# Mutations in a nanobody designed against a BPSL0067 family protein

The target was a BPSL0067 family protein from Pseudoduganella aquatica.

Target sequence: MPYTYSKVDDLQKTDMVGSHQCVALVQVYAGAPSTLAWRKGDDVVGNAAIKKGTAIATFIDAKYPNRSTGNHAAFYLKDGVGGIYIMDQWKTKPGGKVSSRFIPRLGKHKKGRFIRPSNNADAYSIIE

Starting nanobody, numbered sequentially: QVQLQESGGGLVQAGGSLRLSCAASGNISSTDPMGWYRQAPGKEREFVAGIIGSTTYYADSVKGRFTISRDNAKNTVYLQMNSLKPEDTAVYYCAADRITDRYTYWGQGTQVTVSS

A model of the two together, with the target as the first chain:
């Protein structure tokens, strides 16, 4: 059900793939389908069963949004202090390479939407 | 190699305040995440508060009552705990990542007990 890539650590500092959009990384390496087919799986934060290299994304109403901002996809690497490490790409990423980074848990606004979802560990779920 | 030493735990009455300290030795920079977790008896360890650079972040259960800060010159992270409740009773653990190796270091913990 989840889409995984066991060699995810080897992606550090490699050339971007596909359209260089974030979704292309998990589609090329883990075989994730069109974003229209993505279903929201379990939350990433607090998930003791999640494996390194699992494809994860932000979801709104259990769907991956077709919007220019506020959505992201990546590979999960590990838990960190109050956040997670991910492997990702996007067209304008500094350095121009696939690379890992830490994203913290930022929680939600008072209205219940996640604060800055693409940079907020609380906003990520497994892609299924 | 990083070593973390917590201090400042103890017994406090509900509504009171306590300040925890975590002194880090070794190569930890302000861009490395540091923070606090807690574990009550019979419960899983849960995130409390973290700091990376100037960004602070908190579990919902402590927002508005706890404040995390870092003194980079002393390589020390603090947790100011105000308006304490019996539900805050736990062993509090300091934790730090070193981003370069993505390894998480843990302190031995300090007990906080909040009496009614």

All structures and effects on binding described here were computed, not measured.

## A96V/R102Q

A96V/R102Q ranked far worse than the starting design. In CDR3, Arg102 had formed a salt bridge with target Asp9, hydrogen-bonded to target Lys78 through its backbone, and packed against Lys78 and Tyr85. Gln102 only grazed Lys78, while binder position 96 stayed at the edge of target Val81. Weaker anchoring of CDR3 may explain the drop, although neither mutation was tested alone.

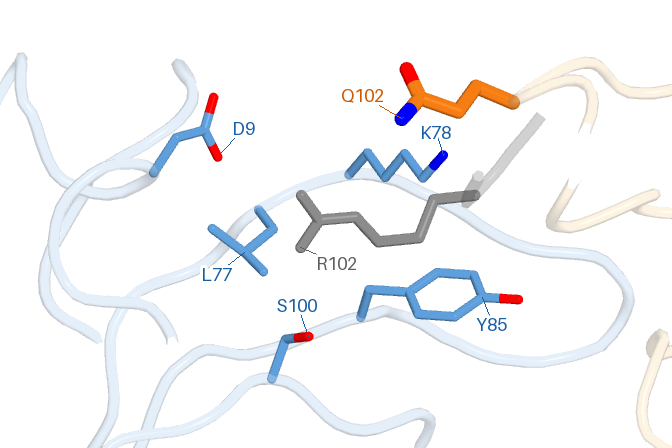
R102Q beside target Asp9, Lys78 and Tyr85, with the old side chain gray, the new one orange and target residues blue. In every panel, a dashed line is a polar contact in that particular model; the text follows the consensus of the predictions, so the two can differ.

## I99T

I99T ranked better than the starting design and became the running best. The smaller, more polar threonine in CDR3 packed against target Tyr85 as isoleucine had, so that contact apparently did not need a large hydrophobic group. Binder Thr104 lost its hydrogen bond to target Lys78, and the contacts did not account for the gain.

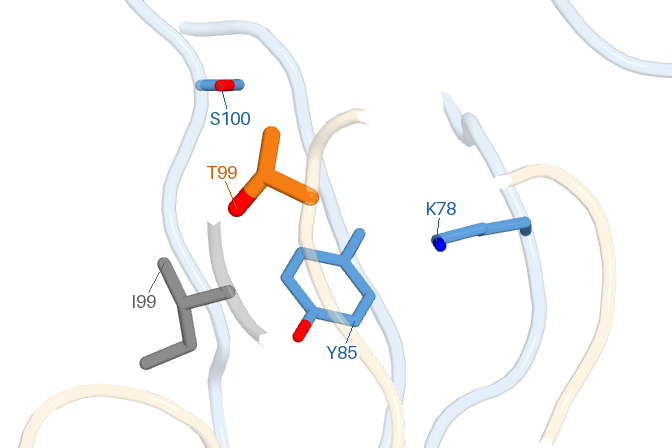
I99T with target Lys78, Tyr85 and Ser100.

## P33F/R98L/T99S

P33F/R98L/T99S underperformed the running best in silico by a wide margin, and no reliable complex was predicted. Pro33 in CDR1 had rested on target Phe102 and Thr99 on target Tyr85, whereas Arg98 had made no consistent contact. Crowding by the new phenylalanine or reduced packing by serine could each have contributed.

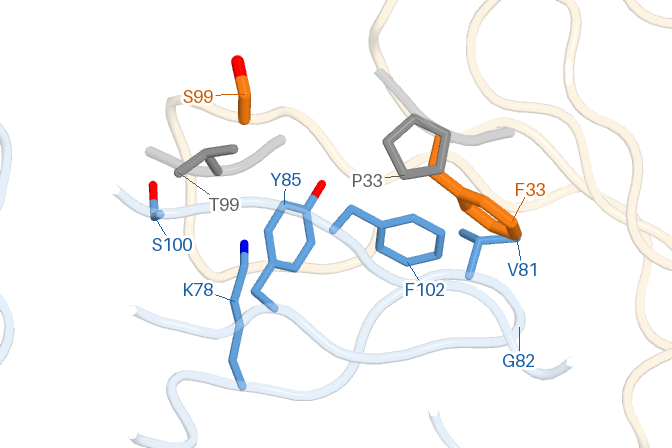
P33F and T99S overlaid on the earlier pose, near target Tyr85 and Phe102.

## D97M

D97M was expected to hurt binding severely, and the mutant could not be placed on the target with confidence. Asp97 in CDR3 had hydrogen-bonded to the target's Val81 backbone and to Tyr85, while packing against both residues and Gly80. Methionine is longer and lacks the carboxylate, which suggested that this site needed a short hydrogen-bond acceptor.

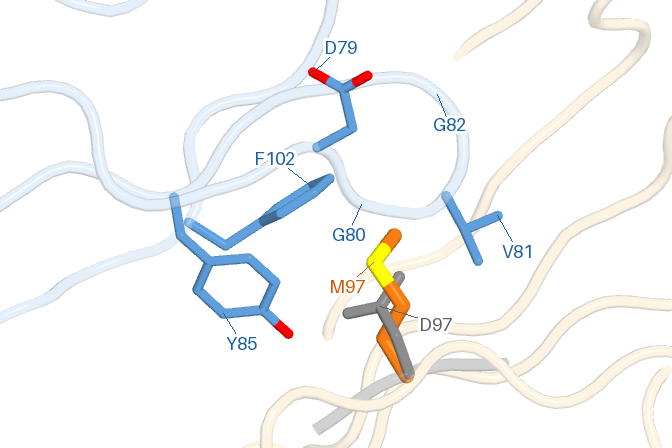
D97M overlaid on the earlier pose, among target Gly80, Val81 and Tyr85.

## P33I/A95L

P33I/A95L ranked far below the running best and gave no dependable binding mode. Binder Pro33 had packed against target Phe102, and Ala95 in CDR3 against target Val81. Both mutations added bulk where small residues already reached the target, so overpacking was a plausible cause.

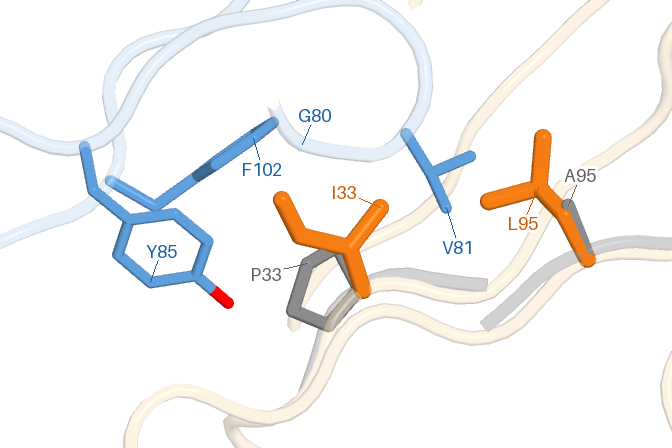
P33I and A95L overlaid on the earlier pose, near target Val81 and Phe102.

## I52V/R102L

I52V/R102L outperformed the running best in silico and replaced it, with I99T retained. In CDR2, Val52 kept isoleucine's packing against target Phe102. Binder Arg102 had only brushed target Lys78 in the I99T design, whereas Leu102 hydrogen-bonded to it through the backbone and packed against target Tyr85. Binder Thr104 also regained its bond to Lys78.

A compact nonpolar side chain may have seated CDR3 better on the tyrosine ring, though Val52 could have shared in the gain. The original salt bridge was evidently dispensable.

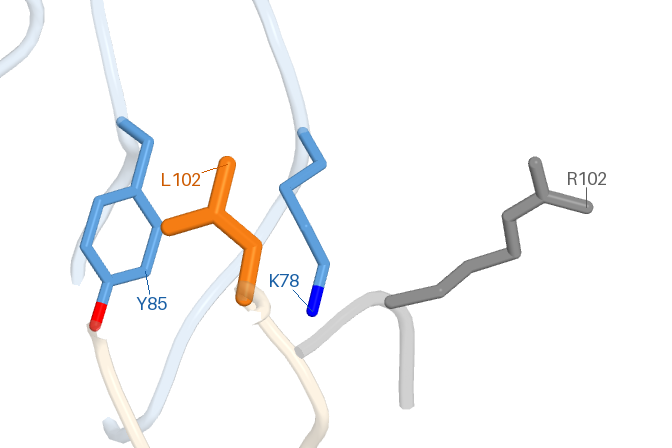
R102L beside target Lys78 and Tyr85, with the old binder overlaid on the new pose.

## M34I/G35L/Y57L

With M34I/G35L/Y57L, the design ranked far worse than the running best and its placement became uncertain. Met34 and Gly35 in CDR1 had lain just within reach of target Val81. Tyr57 in CDR2 had hydrogen-bonded to the Val81 backbone and packed against target Gly82, Phe102 and Pro104. Leucine there could not supply the hydroxyl, and leucine in place of Gly35 may have crowded the interface.

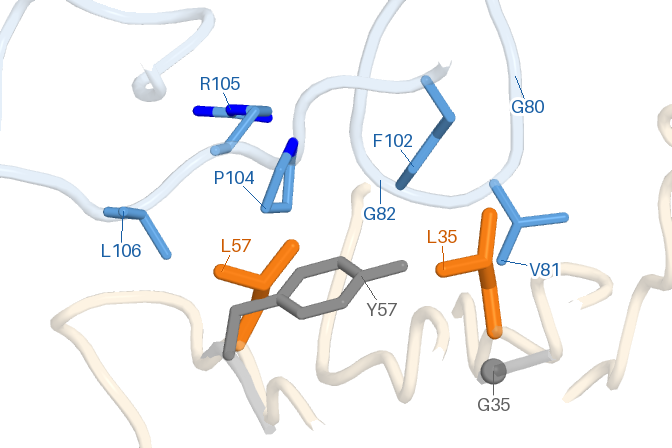
Y57L and G35L overlaid on the earlier pose, near target Val81, Gly82, Phe102 and Pro104.

## R98N/D101T/Y103T

R98N/D101T/Y103T was expected to help binding and became the running best, joining I52V/I99T/R102L. Binder positions 98 and 101 had no stable target contact before or after, and position 103 remained at the fringe of target Lys78. Contacts therefore left the gain unexplained. Replacing charged and bulky side chains with small, neutral polar ones may have influenced the shape of CDR3.

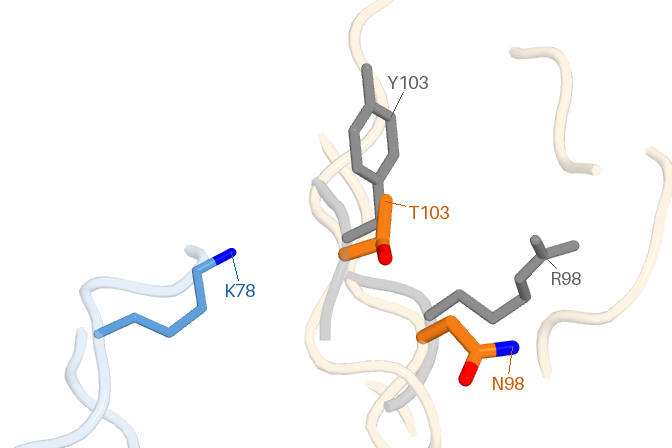
Y103T and R98N with target Lys78.

## P33I/A96V

P33I/A96V ranked worse than the running best. Binder Ile33 kept proline's contact with target Phe102 and also reached target Val81, which Val96, like alanine, scarcely touched. Binder Lys63 gained a hydrogen bond to the backbone of target Leu106, but Thr104 lost its bond to Lys78. The added bulk may have nudged the binder out of its preferred position.

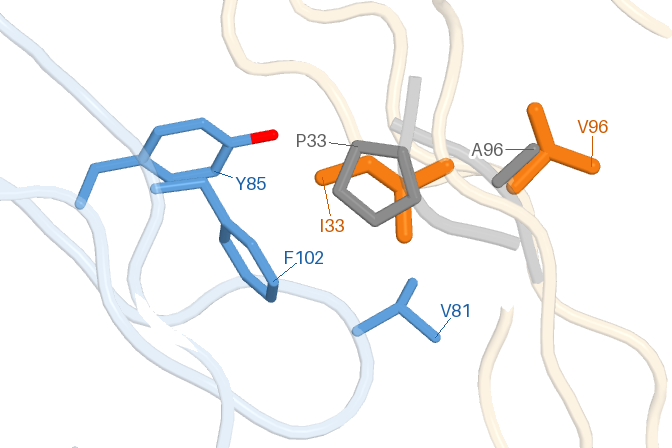
P33I and A96V near target Val81, Tyr85 and Phe102.

## P33M/L102E

A large drop in rank from the running best followed P33M/L102E, which yielded no trustworthy complex. Methionine replaced the rigid proline against target Phe102 with a long, flexible chain. Glutamate put a charge where binder Leu102 had packed against target Lys78 and Tyr85. Although it could in principle pair with the lysine, no benefit emerged, and either mutation might have been responsible.

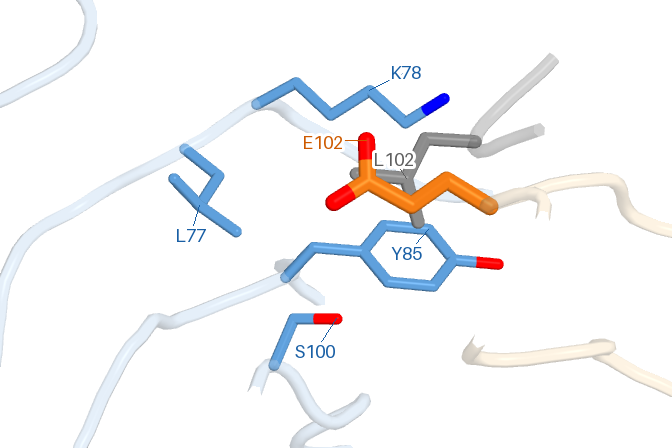
L102E with target Leu77, Lys78, Tyr85 and Ser100.

## Y57D/D97H

Y57D/D97H fell far short of the running best in silico, with no well-defined pose. It replaced both Tyr57 and Asp97, which had each hydrogen-bonded to the backbone of target Val81. Aspartate at 57 was probably too short to reproduce tyrosine's bond and packing, and histidine at 97 may have fitted poorly beside target Gly80 and Tyr85.

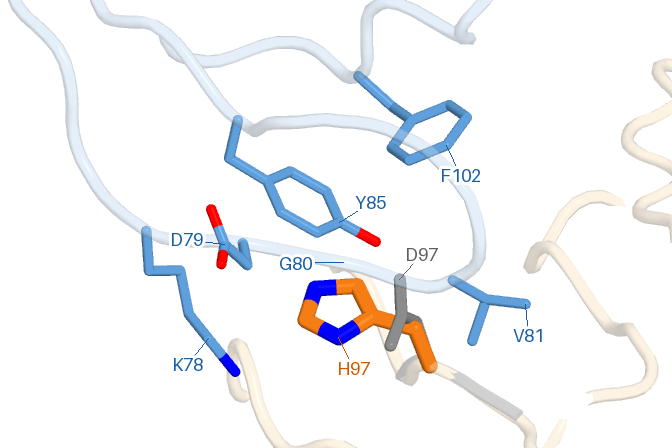
D97H overlaid on the earlier pose, among target Gly80, Val81 and Tyr85.

## T104D

T104D was expected to hurt binding relative to the running best. Thr104 in CDR3 had hydrogen-bonded to target Lys78, but aspartate made only glancing contact and formed no salt bridge. Binder Leu102 also stopped packing against Lys78, and Ala95 lost its contact with target Val81 while framework Phe47 gained one. Threonine's shape and hydroxyl seemed to suit this spot better than a complementary charge.

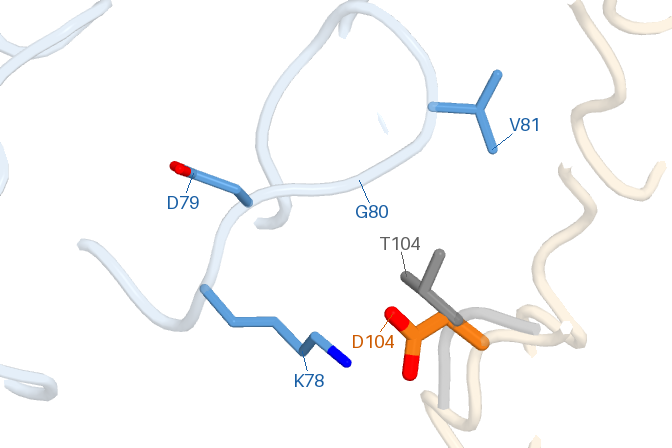
T104D with target Lys78, Asp79, Gly80 and Val81.

## P33F

On its own, P33F ranked far worse than the running best, and the prediction settled on no clear binding mode. Binder Pro33 had packed against target Phe102, and a large aromatic ring probably could not fit the same space. This mutation might thus have sufficed for the earlier drop with P33F/R98L/T99S.

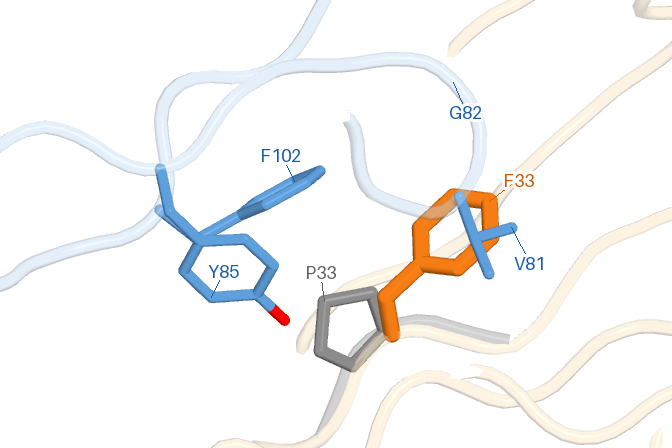
P33F overlaid on the earlier pose, near target Val81, Tyr85 and Phe102.

## T55G/T104I

T55G/T104I greatly underperformed the running best in silico. In CDR2, Gly55 lost threonine's faint contact with target Leu106, while Ile104 packed against target Gly80 instead of hydrogen-bonding to Lys78. Binder Tyr57 now touched Leu106 but gave up its bond to the Val81 backbone and its packing on target Gly82 and Phe102. That disruption may have mattered most, since I99T had ranked better despite losing the same Lys78 bond.

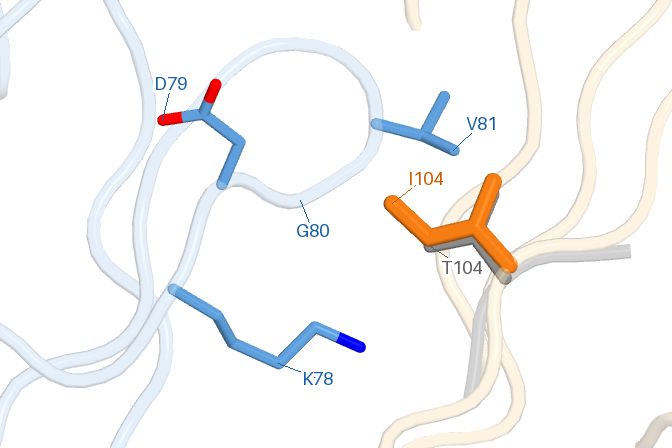
T104I with target Lys78, Asp79, Gly80 and Val81.

## Y57Q

Y57Q ranked below the running best. Binder Gln57 packed against target Arg105, abandoning tyrosine's bond to the Val81 backbone and its contacts with target Gly82, Phe102 and Pro104. Framework Tyr37 also lost its packing on Val81, although Pro33 gained some. Hydrogen-bonding ability alone appeared insufficient at 57 without the reach and flat surface of the ring.

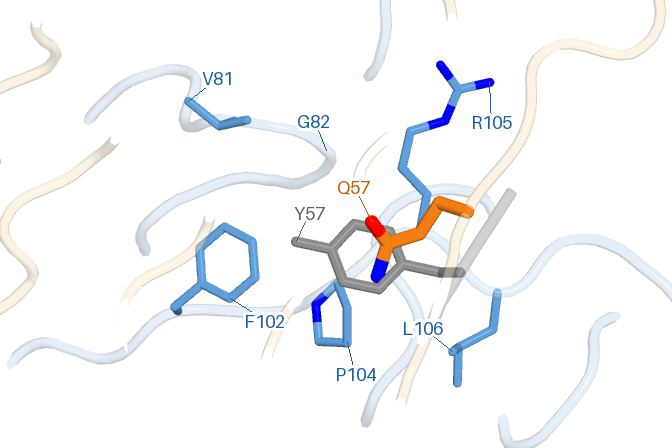
Y57Q with target Val81, Gly82, Phe102, Pro104 and Arg105.

## G35L/D97L

G35L/D97L ranked far worse than the running best, and the binder shifted on the target. Both leucines packed against target Phe102, replacing Gly35's marginal contact with Val81 and Asp97's hydrogen bonds to Val81 and Tyr85. Binder Phe47 and Val52 lost their packing, and Tyr37 traded its bond to the target's Gly80 backbone for one to Val81. The new contacts apparently did not compensate for the polar network around Asp97.

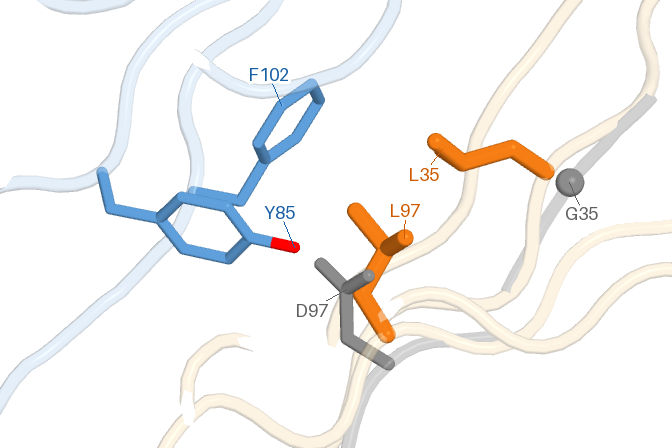
D97L and G35L near target Tyr85 and Phe102, with the old binder overlaid on the new pose.

## What the predictions favored

The best design overall carried I52V/R98N/I99T/D101T/R102L/Y103T. It ranked far better than the starting design, and its interface was predicted with confidence.

Final sequence: QVQLQESGGGLVQAGGSLRLSCAASGNISSTDPMGWYRQAPGKEREFVAGIVGSTTYYADSVKGRFTISRDNAKNTVYLQMNSLKPEDTAVYYCAADNTTTLTTYWGQGTQVTVSS

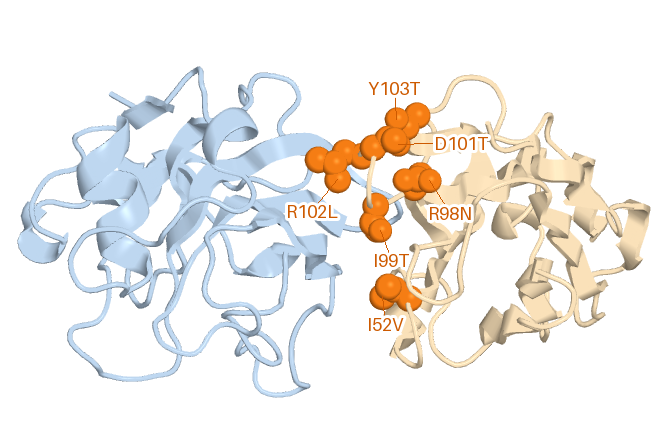
The whole final complex, with the target pale blue, the binder pale orange and side chains that differ from the start as orange spheres.

The predictions favored a binder that hydrogen-bonded to the target backbone from Gly80 to Gly82 and packed closely around Val81, Tyr85 and Phe102. Binder position 97 called for a short acceptor, aspartate, and position 57 for tyrosine's ring and hydroxyl. Framework Tyr37 and Phe47 also gripped this segment, although neither was varied.

Around that core, compact side chains were preferred: proline at 33 and valine at 52 against target Phe102, alanine at 95 against Val81, threonine at 99 and leucine at 102 against Tyr85, and threonine at 104 toward Lys78. Small neutral residues at 98, 101 and 103 helped as a group. Of these preferences, only those at 33, 99 and 104 were supported by single mutations.

The clearest changes to avoid were replacing Asp97 or Tyr57, placing phenylalanine at 33, and introducing aspartate at 104. Added bulk at 35, 95 or 96 and glutamine or glutamate at 102 also accompanied worse predictions, but only in combination with other mutations.